The target is stage V sporulation protein G from Bacillota, or possibly one domain of it. Its site combines a helical face with neighboring strands and loops.

Target sequence: MQISEVRLKKRDGDDKFLASGSITFEGMFVVSGIKVMRAKSGDLFVAYPSWKNSDGEYKDVCFPMTKALREDINMQVLSKYEEL

Starting antibody Fv: VH: QVQLVQSGAEVKKPGSSVKVSCKASGYTFIDYAISWVRQAPGQGLEWMGRIFPYNGNTNYAQKFQGRVTITADKSTSTAYMELSSLRSEDTAVYYCARLFHLSEGVYFLDYWGQGTTVTVSS VL: QSVLTQPPSASGTPGQRVTISCSGSSSKFERYAINWYQQLPGTAPKLLIYDDSKRFRGVPDRFSGSKSGTSASLAISGLQSEDEADYYCAAFDSSLDVTVFGGGIKLTVL

A model of the two together, with the target as the first chain:
Amino acid sequence: MQISEVRLKKRDGDDKFLASGSITFEGMFVVSGIKVMRAKSGDLFVAYPSWKNSDGEYKDVCFPMTKALREDINMQVLSKYEEL
Amino acid sequence: QVQLVQSGAEVKKPGSSVKVSCKASGYTFIDYAISWVRQAPGQGLEWMGRIFPYNGNTNYAQKFQGRVTITADKSTSTAYMELSSLRSEDTAVYYCARLFHLSEGVYFLDYWGQGTTVTVSS
Amino acid sequence: QSVLTQPPSASGTPGQRVTISCSGSSSKFERYAINWYQQLPGTAPKLLIYDDSKRFRGVPDRFSGSKSGTSASLAISGLQSEDEADYYCAAFDSSLDVTVFGGGIKLTVL
């Protein structure tokens, strides 16, 4: 499953929520609500769209099921963020 | 383009200290950690430590604990490595490198400075 | 003692495929993501392969990485004279929060 486009918009004024946008797969399927976040360590990571369940916990509504896809998303999204 | 530009060569006497700078450009400085790696003549790469400029957190290799200090200046996008109590064995090329975090437990050094030669001789 | 072990040298001839190895203890090594760095004479290292097998941007596809058990390999196909360099395997050890390097291997192209 190939990523065909990453769109990101940089956010001002927050040192932990740095950007938001979308990933398009194979020119056919878009996942919106992708975020670039900063962990307490200072490392950046990609956060996926989520909802709050009845127990008050956030659950991802979509996410990569394989390490290989997760790492491809991480590389492409963080590389795109670096270009902003 | 990501660039790490280091300060020039240094000649030092035993017992003194040296402070090498590493100026980053082409990316947001606080988004990535900076590692320092040295290489003695004819020898391999030796990791010294790293800093996260975002919060100033450091970690040092046990061999250098107590002699190395790594700092960062966010306003100039510059990291520094200071090595004290220099000995002839500290003669080496000193590199800074950017630490990229891909995923849990997966880090690599994606861009390197040109290196700074430090010679320790009497 | 080095956590990552590499032979000190290797050689090959232009056009051939050469394999450069890296090994370590079974428990730690199996958990490592192995990266490979090339250091041309007189220059800074540069990243070739990350996460065992992924090529960094701009790296030709004649460079490939693999990992199995307690061993990792960097293969160079279509060997060229400019591939003469030192090659380092490396990993991040998350339990110690440090980067570890192999001892390096000098590749000579004959």

Structures and binding outcomes here are all computed, and none has been checked by experiment. Numbering runs sequentially along each chain, and each round modifies the template, the best design so far.

What does heavy-chain F52P do in CDR-H2?

Prediction: Binding is greatly improved, and this becomes the template. Phe52 lay against target Gly42 and Asp43, while proline only grazes Ser41. Heavy-chain His101 replaces Tyr107 as hydrogen-bond partner to target Asp43, and heavy-chain Leu102 gains packing against target Asn74. The benefit may therefore be indirect.

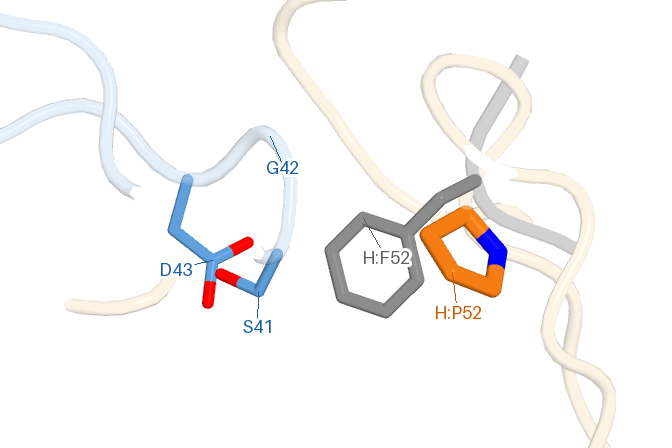
Heavy-chain F52P, with the old side chain gray, the new one orange, and target Ser41, Gly42 and Asp43 blue. Each close-up shows one of several predicted models, with close polar atoms joined by dashes; some don't hold up in repeat predictions, and the text doesn't count them.

How about heavy-chain N55T, F100T and S103K together?

Prediction: Binding is sharply reduced, with no reliable pose. In the template, Asn55 hydrogen-bonds to the target's Lys40 backbone, Phe100 covers its Met75 and Leu78, and Ser103 hydrogen-bonds to its Glu71. Disturbing any of these could be responsible.

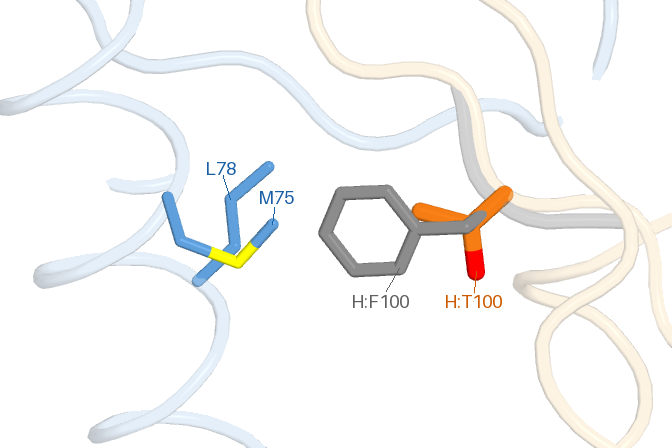
Heavy-chain F100T, overlaid on the template's pose, near target Met75 and Leu78.

What about heavy-chain F100Y alone, in CDR-H3?

Prediction: The variant is expected to bind far more weakly, and its placement is uncertain. Tyrosine adds only a hydroxyl, but the hydrophobic surface of target Met75 and Leu78 may offer that group neither room nor a good partner.

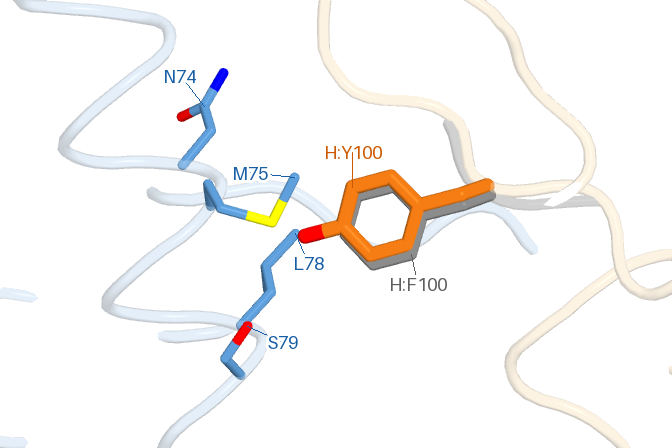
Heavy-chain F100Y beside target Asn74, Met75, Leu78 and Ser79.

What follows from heavy-chain I30V, Y54R and L102F?

Prediction: They are expected to hurt badly, leaving no dependable pose. Ile30 and Tyr54 had both rested against target Arg38, with Tyr54 also hydrogen-bonding to target Asp15, while Leu102 lay on the helix. An arginine near Arg38 could be repelled, or phenylalanine could crowd the helix, but this round cannot separate the causes.

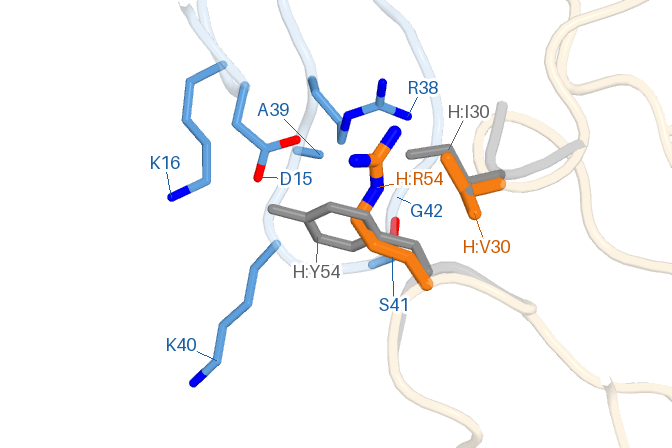
Heavy-chain Y54R and I30V, overlaid on the template's pose, near target Asp15, Arg38 and Lys40.

How does light-chain D51E fare in CDR-L2?

Prediction: Binding is reduced. Asp51 sits near another negative charge, target Glu71. The longer glutamate forms a salt bridge with target Lys67 but remains close to Glu71, so repulsion may outweigh the new attraction.

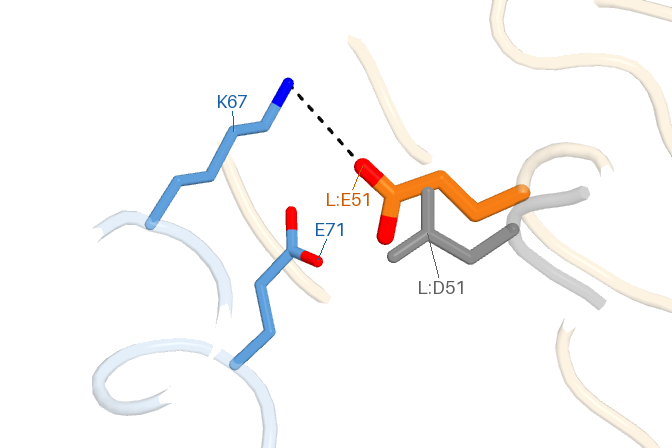
Light-chain D51E with target Lys67 and Glu71.

What happens with heavy-chain N55D, V106N and F108N?

Prediction: Modelled binding falls steeply, and no pose can be trusted. Asn55 had bonded to the target backbone, Val106 had skimmed target Lys67 and Glu71, and Phe108 had pressed on target Met75. Losing hydrophobic cover on that methionine is one plausible cause among several.

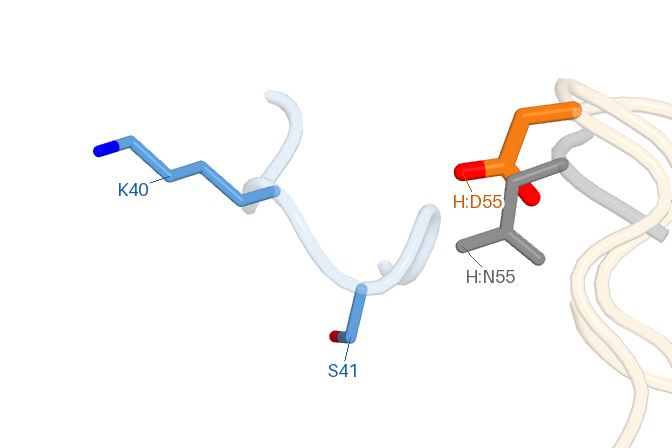
Heavy-chain N55D near target Lys40 and Ser41.

And heavy-chain R98F, L102I and Y107L, all in CDR-H3?

Prediction: This combination is predicted to bind much more weakly, without a settled pose. Phenylalanine cannot reproduce Arg98's salt bridge to target Glu82, and isoleucine reshapes a side chain that lay along the helix. Tyr107 was only brushing target Asp43. The blame cannot be divided.

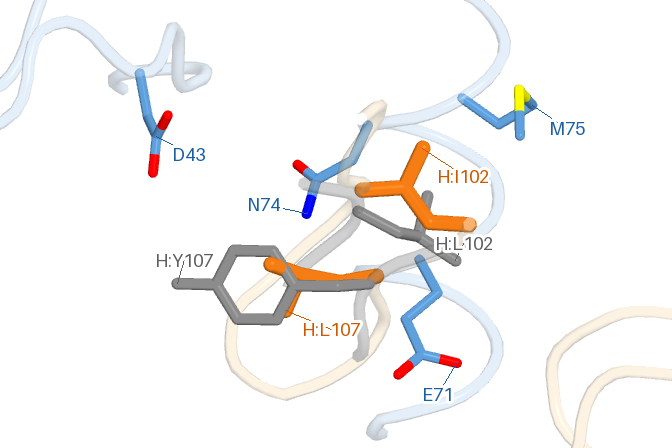
Heavy-chain L102I and Y107L, overlaid on the template's pose, near target Asp43, Glu71, Asn74 and Met75.

What does light-chain K54F do in CDR-L2?

Prediction: The variant is predicted to bind more tightly, so K54F joins the template. Lys54 began with a salt bridge to target Glu71 but by now hardly reaches it. Phenylalanine settles against target Ala68 and Glu71, suggesting that packing is worth more here than a loosely engaged charge.

Meanwhile, heavy-chain Tyr107 regains target Asp43, heavy-chain His101 moves its hydrogen bond to the target's Leu44 backbone, and heavy-chain Ser103 loses its packing on Glu71.

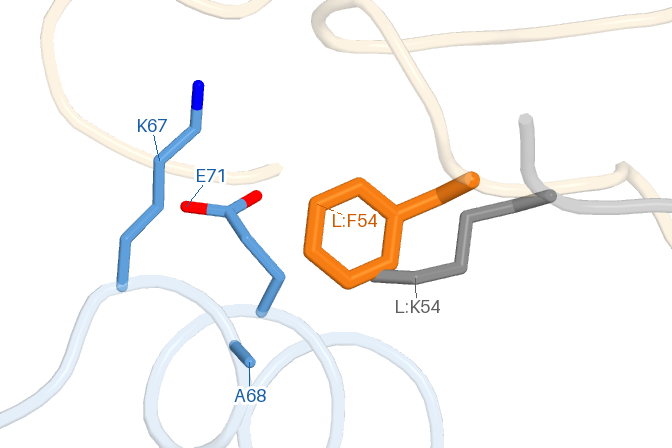
Light-chain K54F beside target Lys67, Ala68 and Glu71.

How does heavy-chain Y32E fare in CDR-H1?

Prediction: It is expected to hurt severely. Tyr32 hydrogen-bonded to target Glu82, whereas glutamate holds no lasting contact and the antibody adopts a different pose. Repulsion between the two acids is a likely reason.

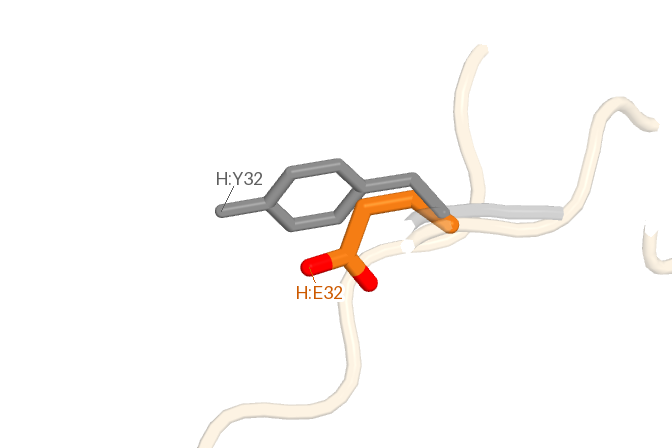
Heavy-chain Y32E, with the previous binder overlaid on the new pose.

What about heavy-chain Y32H?

Prediction: Binding is essentially unchanged, and the template stays. Histidine preserves the hydrogen bond to target Glu82, apparently serving as well as tyrosine.

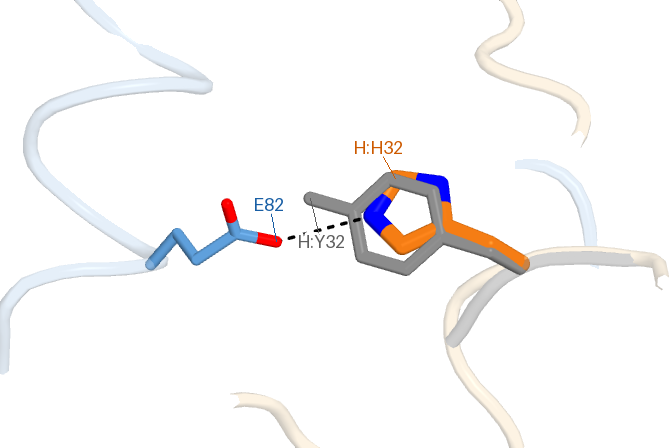
Heavy-chain Y32H with target Glu82.

And heavy-chain Y32F?

Prediction: Computed binding holds about level, so tyrosine remains. Phenylalanine gives up the hydrogen bond and simply leans on target Glu82, which suggests that this bond is dispensable.

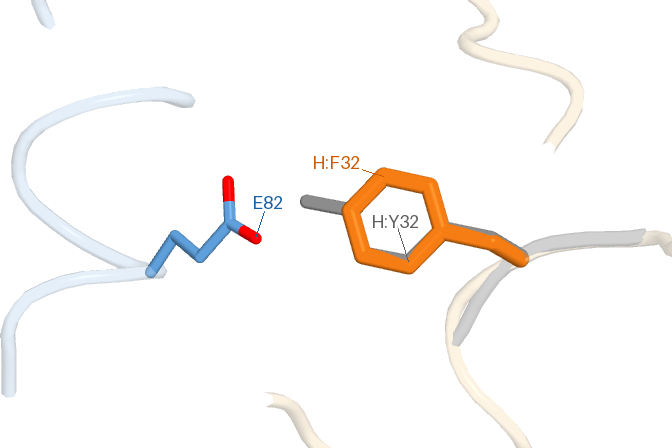
Heavy-chain Y32F with target Glu82.

What comes of heavy-chain L102Y in CDR-H3?

Prediction: Binding is greatly reduced, and no convincing pose emerges. Leucine fits against target Glu71, Asn74 and Met75, its backbone hydrogen-bonding to Asn74. Tyrosine may be too bulky or polar there. The earlier rounds containing phenylalanine and isoleucine are consistent with a demand for leucine's shape, though neither isolates it.

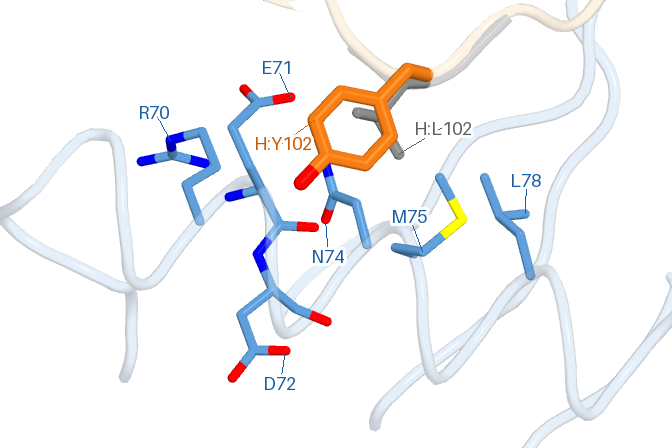
Heavy-chain L102Y, overlaid on the template's pose, near target Glu71, Asn74 and Met75.

How about heavy-chain R98Y in the same loop?

Prediction: The antibody is expected to bind far more weakly, with its position unresolved. Neutral tyrosine cannot form arginine's salt bridge to target Glu82. Because the substitution comes alone, it points to Arg98 as important, probably through that charge pair.

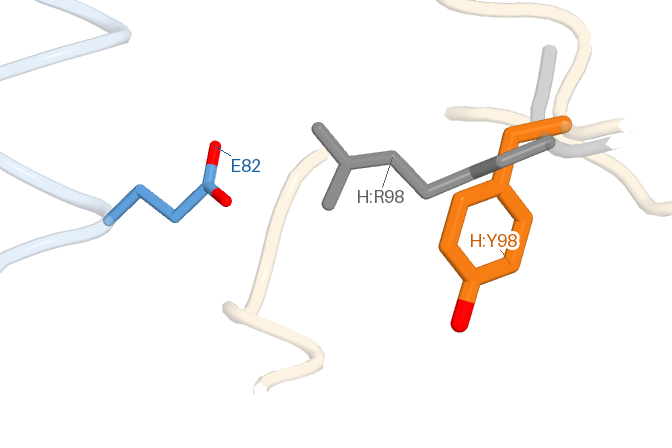
Heavy-chain R98Y, overlaid on the template's pose, near target Glu82.

What does heavy-chain Y107K do?

Prediction: Binding is reduced. Tyrosine both hydrogen-bonded to and rested against target Asp43. Lysine offers a salt bridge instead, while light-chain Phe54 loses its packing against target Glu71. The new charge pair seems not to repay those losses.

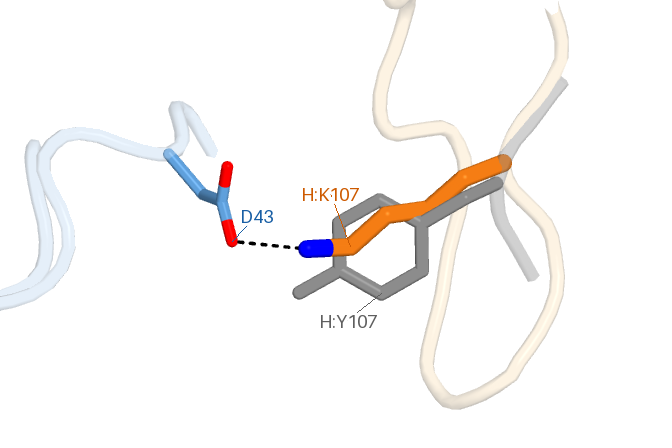
Heavy-chain Y107K with target Asp43.

What follows from heavy-chain Y32R, P52Q and L99R together?

Prediction: They are expected to help, and all three enter the template. Arg32 turns a hydrogen bond with target Glu82 into a salt bridge. Gln52 rests on target Gly42, where proline had only grazed Ser41. Arg99 forms a salt bridge with target Asp43, whereas leucine had no stable contact. Matching the target's acids plausibly contributes, but no single substitution can claim the gain.

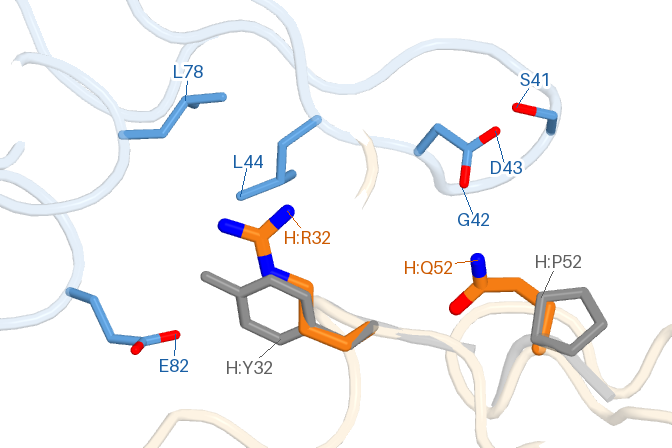
Heavy-chain Y32R and P52Q with target Ser41, Gly42, Asp43 and Glu82.

How does heavy-chain Q52Y fare?

Prediction: Binding is about the same, so glutamine stays. Tyrosine extends the contact from target Gly42 to Ser41 and Asp43, hydrogen-bonding to the latter, but heavy-chain Arg99 loses its salt bridge to that aspartate. Gain and loss may cancel.

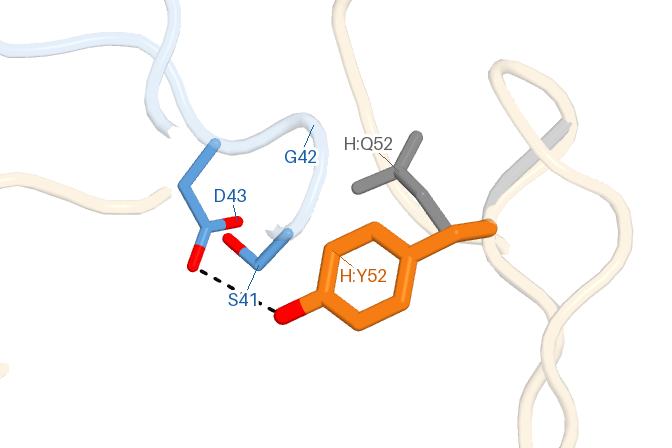
Heavy-chain Q52Y beside target Ser41, Gly42 and Asp43.

The best design overall carries heavy-chain Y32R, F52Q and L99R with light-chain K54F. It is predicted to bind much more tightly than the starting antibody, through a confidently modelled interface.

Final sequence: VH: QVQLVQSGAEVKKPGSSVKVSCKASGYTFIDRAISWVRQAPGQGLEWMGRIQPYNGNTNYAQKFQGRVTITADKSTSTAYMELSSLRSEDTAVYYCARRFHLSEGVYFLDYWGQGTTVTVSS VL: QSVLTQPPSASGTPGQRVTISCSGSSSKFERYAINWYQQLPGTAPKLLIYDDSFRFRGVPDRFSGSKSGTSASLAISGLQSEDEADYYCAAFDSSLDVTVFGGGIKLTVL

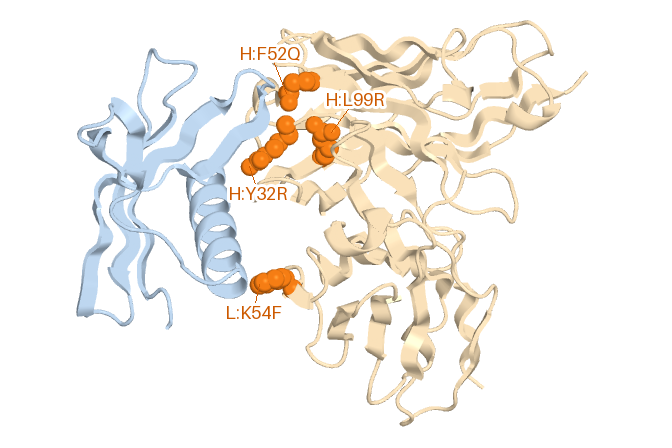
The final complex, with the target pale blue, the antibody pale orange, and side chains changed from the start as orange spheres.

So what does this target want? Along its helix, the predictions favor hydrophobic side chains: heavy-chain Phe100, Leu102 and Phe108 around target Met75, and light-chain Phe54 against target Ala68 and Glu71. At target Glu82 they favor heavy-chain Arg98, with arginine or a neutral ring at heavy-chain position 32. Target Asp43 is served by heavy-chain Tyr107, His101 and Arg99, while heavy-chain position 52 accepts varied shapes. Heavy-chain Asp31, Tyr54 and Asn55 hold the region around target Arg38 and Lys40, though none is varied alone.

The predictions argue against an acid at heavy-chain position 32, tyrosine at heavy-chain 98, 100 or 102, lysine at heavy-chain 107 and glutamate at light-chain 51. Those last two show that a design can gain a salt bridge and still be predicted to bind more weakly.